The target is a methyltransferase from Methylocystis.

Target sequence: MERLVVWRELIGRYARPGARALDAGCGSGVLSFVAAQHVRSVLAFDASPEMIRIAREKQARSGGIENVSFREMRMENLQALDGESFSLVMSSSVLEYLDDFWGAIDALSSLMAPDGALIFSVPNVQSLYRRFERTIFDMTGRPRYLAFVKFCFNHTEIAEGLKARGLTPVDVRYYAAAPLLSGPARAVGRAEYADNLIAYVCRKS

Starting minibinder sequence: DEFYFEDDRRFRRGPYYFEIVPDPYYRGLVTVYVYDERRRLIDAYRVPYDEAYFGNDLRLFARYVYNNYFAQEYG

Modelled complex:
Amino acid sequence: MERLVVWRELIGRYARPGARALDAGCGSGVLSFVAAQHVRSVLAFDASPEMIRIAREKQARSGGIENVSFREMRMENLQALDGESFSLVMSSSVLEYLDDFWGAIDALSSLMAPDGALIFSVPNVQSLYRRFERTIFDMTGRPRYLAFVKFCFNHTEIAEGLKARGLTPVDVRYYAAAPLLSGPARAVGRAEYADNLIAYVCRKS
Amino acid sequence: DEFYFEDDRRFRRGPYYFEIVPDPYYRGLVTVYVYDERRRLIDAYRVPYDEAYFGNDLRLFARYVYNNYFAQEYG
Repeated sequence: MERLVVWRELIGRYARPGARALDAGCGSGVLSFVAAQHVRSVLAFDASPEMIRIAREKQARSGGIENVSFREMRMENLQALDGESFSLVMSSSVLEYLDDFWGAIDALSSLMAPDGALIFSVPNVQSLYRRFERTIFDMTGRPRYLAFVKFCFNHTEIAEGLKARGLTPVDVRYYAAAPLLSGPARAVGRAEYADNLIAYVCRKS
Repeated sequence: DEFYFEDDRRFRRGPYYFEIVPDPYYRGLVTVYVYDERRRLIDAYRVPYDEAYFGNDLRLFARYVYNNYFAQEYG
């Protein structure tokens, strides 16, 4: 529910009209179409041919979104874009499934224009819900989706890793409510203990 | 609008139909397909399936998925 609200706001704030955006791991194109309202053009890719087919069909039905190009491509093949530059680079709900999170950050950073922004999401490993879920998984193997989530970095580690790579976080948003916990935590201004996802916005230092 | 379940994997809300399909590559993920009133495929999302919360109650999972992933766009 909150994902689109947060990402719409961040895209609207950090996109630069007249420039290009990259949507890395675009799925069916939801955020690509949001970005298309704010930039000259969007290049969007996903590894799933089915997702790309759906995204292209959504574009065709839109009647007016002509500035998005969808491509079937894997995140591991970002070198195919060497030499290109984007004022807005986005990766939502993709990086936690990669073997090399920091390598992906490096590759995406190399595609940023000097005055560009990188927006990415990660799981909130510090939420009480996530900590409980991880503990149960370590004991039982459940929920099974966690077998495919390689991401293990907390907020401090993310901030330090970004700084080491010449990236400065300029915005951080917590979202994706956890059952039972996010309501109370948000009511006291402590969403970081319960919400399941974090979006970071980074600029080059 | 209310949820109208055709079965444990298929439901309708408003003018949209949804189908939950196990992901063929990643156990613990599902794909949720969205269809319009004419049953044309118009969208899909990959989402985690949390067995610890839902067991085999796909109706509970469908409500969770709708509220967290689709309500803004298809609500």

Every structure and every effect on binding described here comes from computational prediction, not from measurement.

Round 1. What happens when the starting binder receives A44→Q + E51→N?

Result: Predicted binding is much weaker. In the starting design, A44 lies on strand 5 against the target's M51, with its backbone hydrogen-bonded to target S28, and loop residue E51 forms salt bridges with target R142 and R144. Glutamine may crowd the alanine's site, and asparagine gives up the charge. The mutant cannot be placed reliably, so both explanations are inferences. The starting design remains the template, the best so far and the one mutated next.

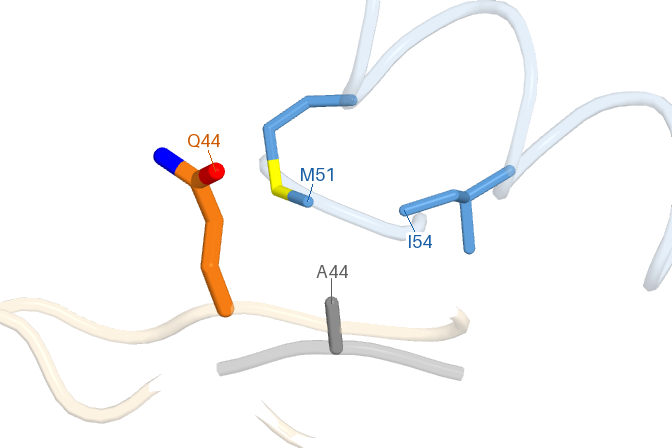
A44→Q beside target M51 and I54, with the old side chain in gray, the new one in orange and target residues in blue. The close-ups each come from a single predicted structure, whose polar contacts are dashed; a bond that most other predictions lack is treated as absent in the text.

Round 2. How does the template respond to Y26→R + Y33→F?

Result: Computed binding goes down. The binder's Y26, in a loop, rests against target F148, while Y33 on strand 4 touches and hydrogen-bonds to target E50. The mutations remove an aromatic pairing and the hydroxyl that suits a glutamate. Either loss could matter, but the mutant's position is too uncertain to tell. Neither is kept.

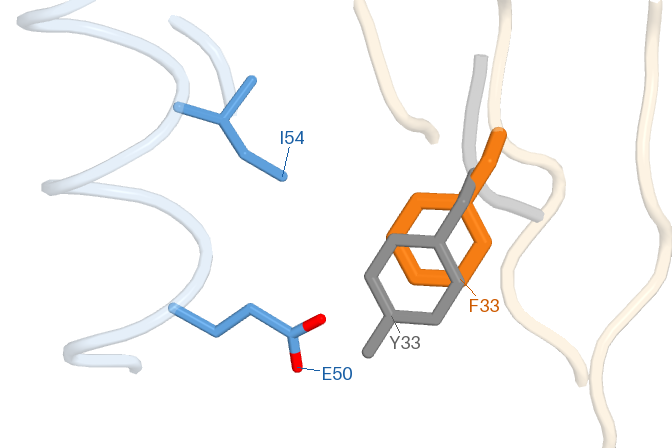
Y33→F with target E50 and I54.

Round 3. What is the effect of G28→W + D50→F, both in loops?

Result: The mutant comes out ahead in the prediction. G28 only grazes target R144 and Y145, whereas W28 lays its broad ring against target Y97 and F148. Binder D50 hydrogen-bonds to target Y129 but sits near the like-charged E133; F50 replaces this with ring contact to Y129. Added aromatic contact and less repulsion plausibly outweigh the backbone bonds lost to target M1, though the credit cannot be divided. Both mutations enter the template.

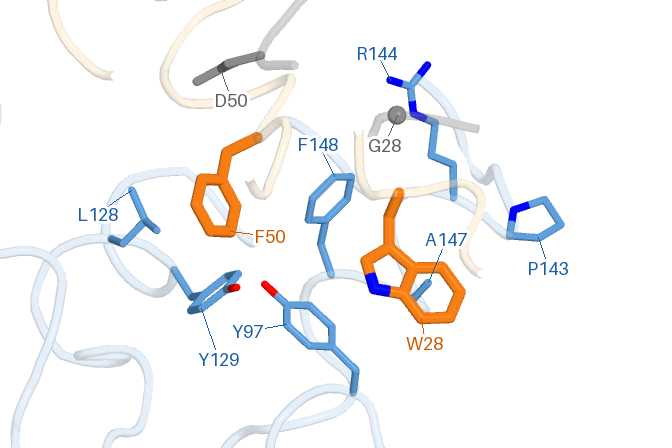
G28→W + D50→F among target residues including Y97, Y129 and F148.

Round 4. How does D43→W + E51→Q fare?

Result: Predicted affinity is far lower, and no dependable binding arrangement emerges. In the template, D43 on strand 5 hydrogen-bonds to target S28 and forms a salt bridge with target K58, while binder E51 pairs with target R142. Both acids become neutral, and tryptophan is much bulkier than aspartate, so lost charge pairing and crowding are possible causes. The template stands.

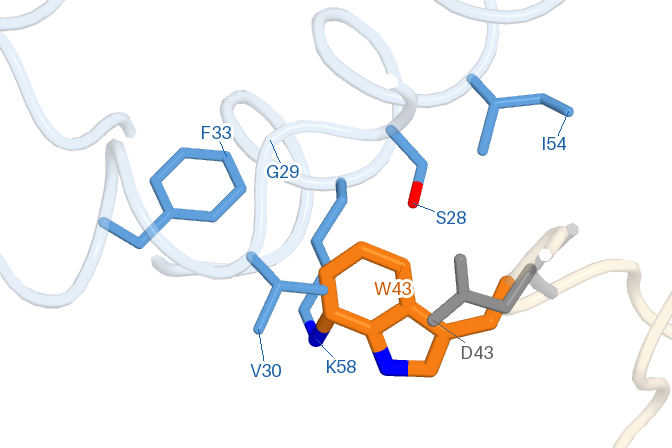
D43→W with nearby target residues, including S28, V30 and K58.

Round 5. What follows from A44→P + Y74→D?

Result: Computed binding drops sharply. The binder's A44 sits against target M51, while Y74, at the end of the helix, only brushes target K58. Proline has no backbone NH and fits poorly in a strand, which makes it the likelier culprit, although the mutant yields no trustworthy complex to inspect. Both mutations are dropped.

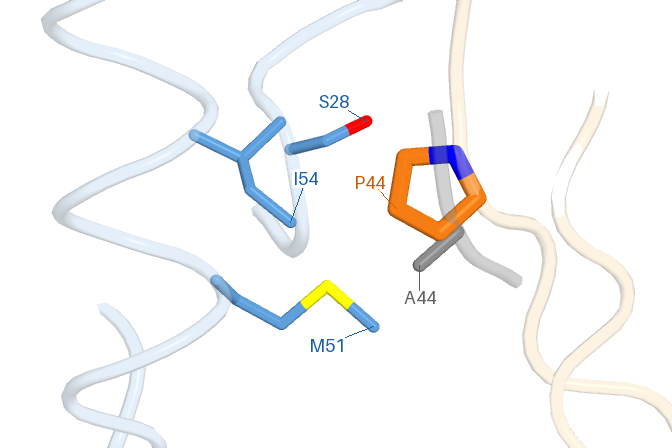
A44→P next to target S28, M51 and I54.

Round 6. What does the prediction make of L41→M + E73→D?

Result: The mutant falls behind the template. In the loop before strand 5, M41 keeps the leucine's contact with target I54. On the helix, however, E73 forms a salt bridge with target K58, and D73 merely skims target L4 and V30. The shorter acid probably cannot reach the lysine. Binder L60 also loses touch with target P179. The template is unchanged.

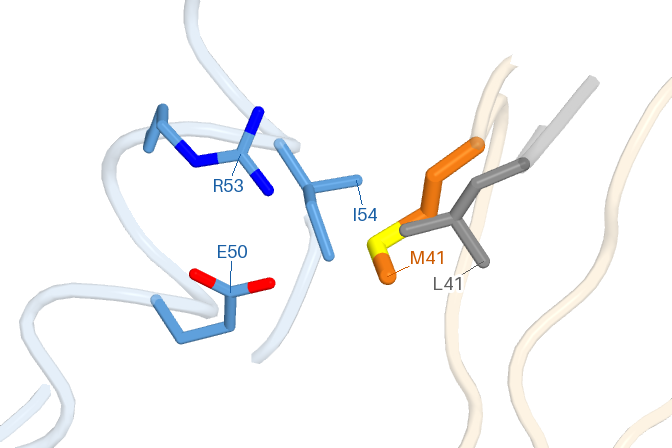
L41→M near target E50, R53 and I54.

Round 7. Where does F50→V + Q72→E leave the design?

Result: Predicted binding is weaker. V50 touches target Y145 in place of the phenylalanine's partner, Y129. On the helix, E72 stays against target L4 and gains a salt bridge to target R8. Elsewhere, the binder's E73 loses its bridge to K58, and Y53 leaves target A178 and P179. The new charge pair apparently does not offset these losses, and neither mutation is retained.

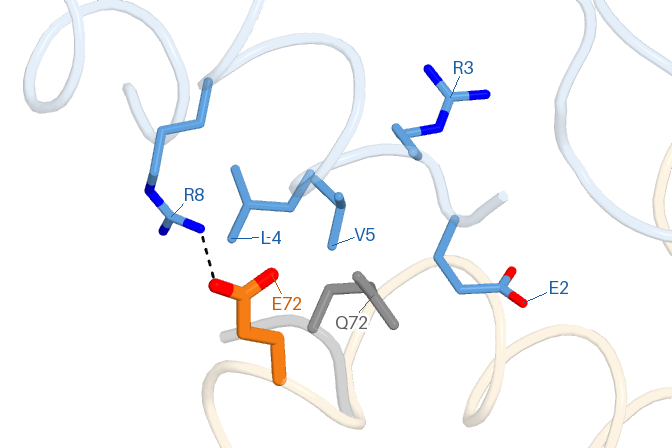
Q72→E with target E2, R3, L4, V5 and R8.

Round 8. What comes of Y45→F + F50→G?

Result: Computed binding is about the same. On strand 5, either ring at binder position 45 makes only glancing contact near target M51, so the hydroxyl seems to add little. G50 gives up the ring contact with target Y129 but forms a backbone hydrogen bond to target Y145. This suggests that position 50 does not require an aromatic side chain. The template keeps Y45 and F50.

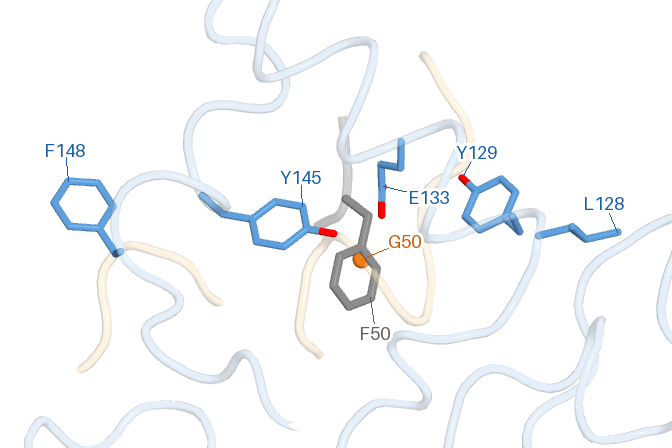
F50→G with target residues including Y129, E133 and Y145.

Round 9. How does F50→E + N67→D compare with the template?

Result: Predicted affinity is higher. The binder shifts, and E50 now lies against target Y97 and R130, hydrogen-bonding to the tyrosine and, through a backbone bond, to the arginine. Binder E51 gains a hydrogen bond to target S93 and contact with L197. These polar links may outweigh the closeness of E50 to the target's negative E96. On the helix, N67 hardly meets target E2, and D67 has no lasting contact, so its role is unclear. Both mutations are carried forward.

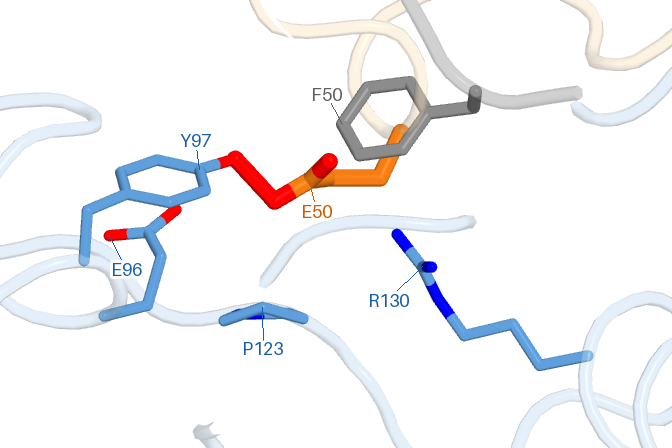
F50→E with target E96, Y97, P123 and R130, the old binder overlaid on the new pose.

Round 10. What happens with Y69→E + Y74→W, both on the helix?

Result: Computed binding goes down. Y69 leans on target R3, and E69 exchanges that contact for a salt bridge with the same arginine. W74, like the tyrosine it replaces, scarcely reaches target K58. The binder moves, and its E50 loses the hydrogen bond to target Y97. That change across the interface may cost more than the bridge supplies. Both tyrosines stay.

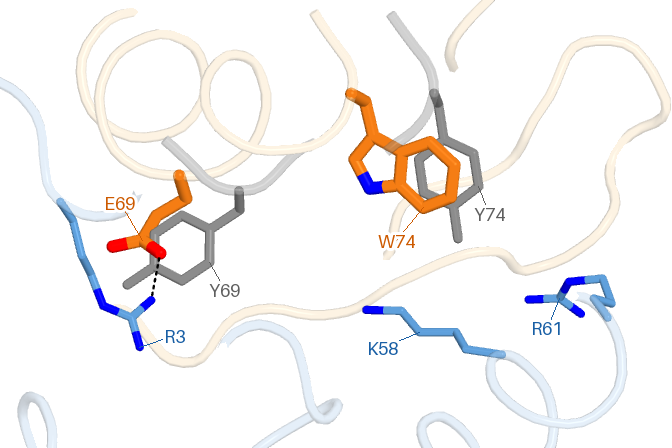
Y69→E + Y74→W with target R3, K58 and R61.

Round 11. What is the outcome of E50→V + Y64→K?

Result: This pair comes out behind in the prediction. Valine's side chain cannot hydrogen-bond, and V50 abandons target Y97 and R130 for a faint contact with Y145. On the helix, Y64 lightly touches a patch including target A176 and L197, while K64 finds no stable partner. The binder shifts, and its E51 loses the bond to target S93. Lost polar anchoring is a reasonable explanation, and the template stays as it is.

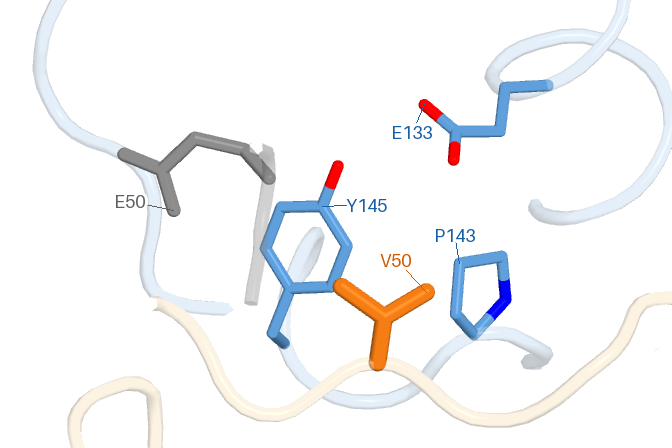
E50→V with target E133, P143 and Y145, the old binder superimposed on the new pose.

Round 12. What does Y69→M + Q72→V do?

Result: Predicted affinity is lower. M69 fails to hold the tyrosine's contact with target R3. V72 still meets target L4 but cannot form the glutamine's hydrogen bond to target R8, and binder E51 again loses its bond to S93. These arginines may be better served by an aromatic face and a polar group than by aliphatic side chains. The mutations are discarded.

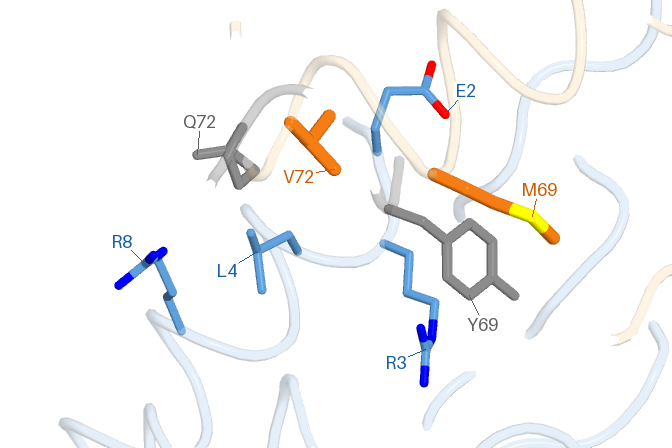
Y69→M + Q72→V beside target E2, R3, L4 and R8.

Round 13. How does the design fare with L29→A + E50→D?

Result: Predicted binding is much stronger. D50 keeps the hydrogen bond to target Y97, forms a salt bridge with R130, nestles against Y145 and V149, and is no longer close to E96. The shorter acid seems to fit this site better, and neighboring binder residues E51 and G55 gain backbone bonds to target N196 and Y145. On strand 4, neither L29 nor A29 holds a target contact, though the smaller residue could help indirectly. Both mutations join the template.

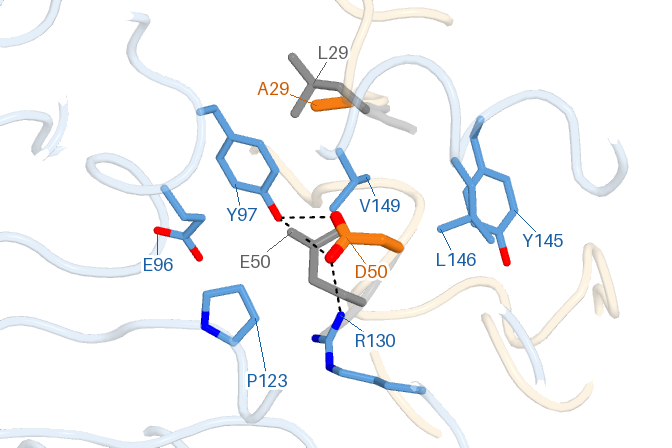
L29→A + E50→D with target residues including E96, Y97, R130 and Y145.

Round 14. What is the effect of the loop mutations W28→M + N56→I?

Result: Computed binding goes down. M28 preserves the tryptophan's contact with target Y97 and also reaches F148, while binder position 56 trades a marginal contact with target Y145 for one with Y129. Meanwhile, binder D50 loses its hold on Y97 and Y145. The rigid tryptophan may help organize this region, but the round does not separate its role from that of N56. The template keeps both original residues.

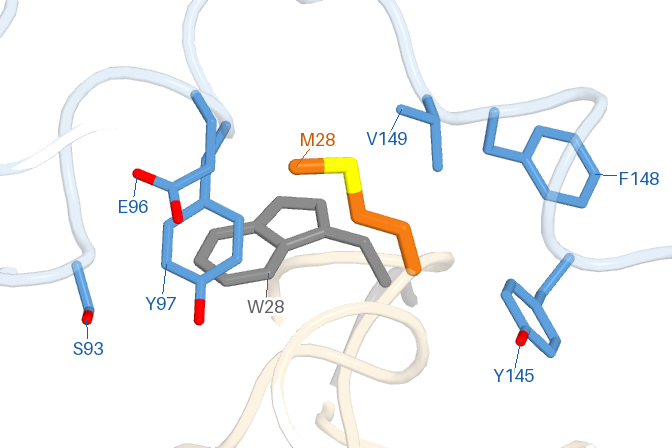
W28→M among target residues including Y97, Y145 and F148.

Round 15. What results from L41→P + V65→F?

Result: The mutant lands far behind in the prediction. P41 loses the leucine's hydrophobic contact with target I54 and may distort the entry to strand 5. Neither V65 nor F65 engages the target, so any effect there is probably indirect, perhaps crowding around the binder's helix. Binder F54 also separates from target Y129, and E51 loses its backbone bond to target N196. Neither mutation is adopted.

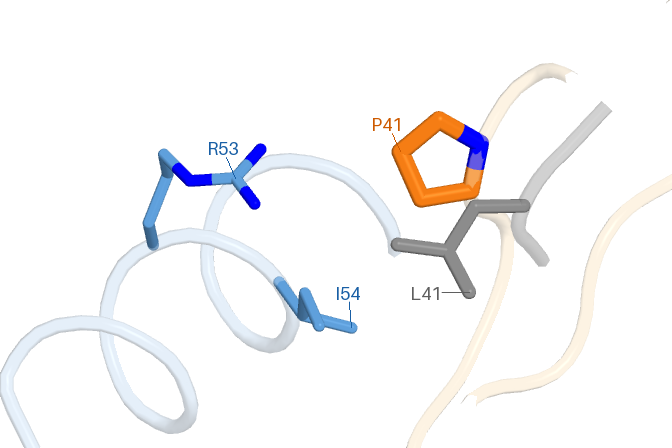
L41→P next to target R53 and I54.

The best design overall comes from round 13, with a confidently modelled interface and much stronger predicted binding than the start. It differs by G28→W + L29→A + N67→D. Position 50 has returned to aspartate, now paired with target R130.

Final sequence: DEFYFEDDRRFRRGPYYFEIVPDPYYRWAVTVYVYDERRRLIDAYRVPYDEAYFGNDLRLFARYVYDNYFAQEYG

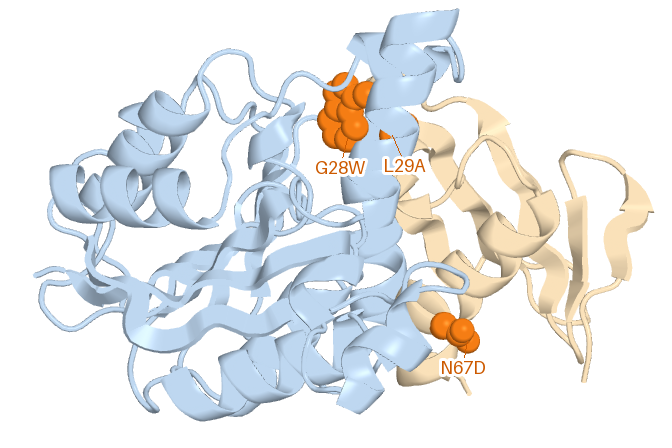
The whole final complex, with the target in pale blue, the binder in pale orange and side chains that differ from the start as orange spheres.

For this target, the predictions favor a large aromatic at binder position 28, against target Y97, and a short acid at 50, reaching target Y97 and R130. They favor keeping binder E51 near target S93, with the following loop against target Y129 and Y145. Around the strands, the favored binder residues are Y33 for target E50, a hydrophobic residue at 41 for target I54, D43 for target S28 and K58, and a small alanine at 44 for target M51. On the helix, they are Y69 against target R3, Q72 against target L4, and an acid at 73 long enough to reach target K58.

The predictions disfavor designs with proline at 41 or 44, bulk at 43 or 44, a neutral amide at 51, or valine at 50. They also discourage adding a salt bridge when existing contacts are lost in exchange. Since every round changes two residues, these preferences for single positions remain inferences.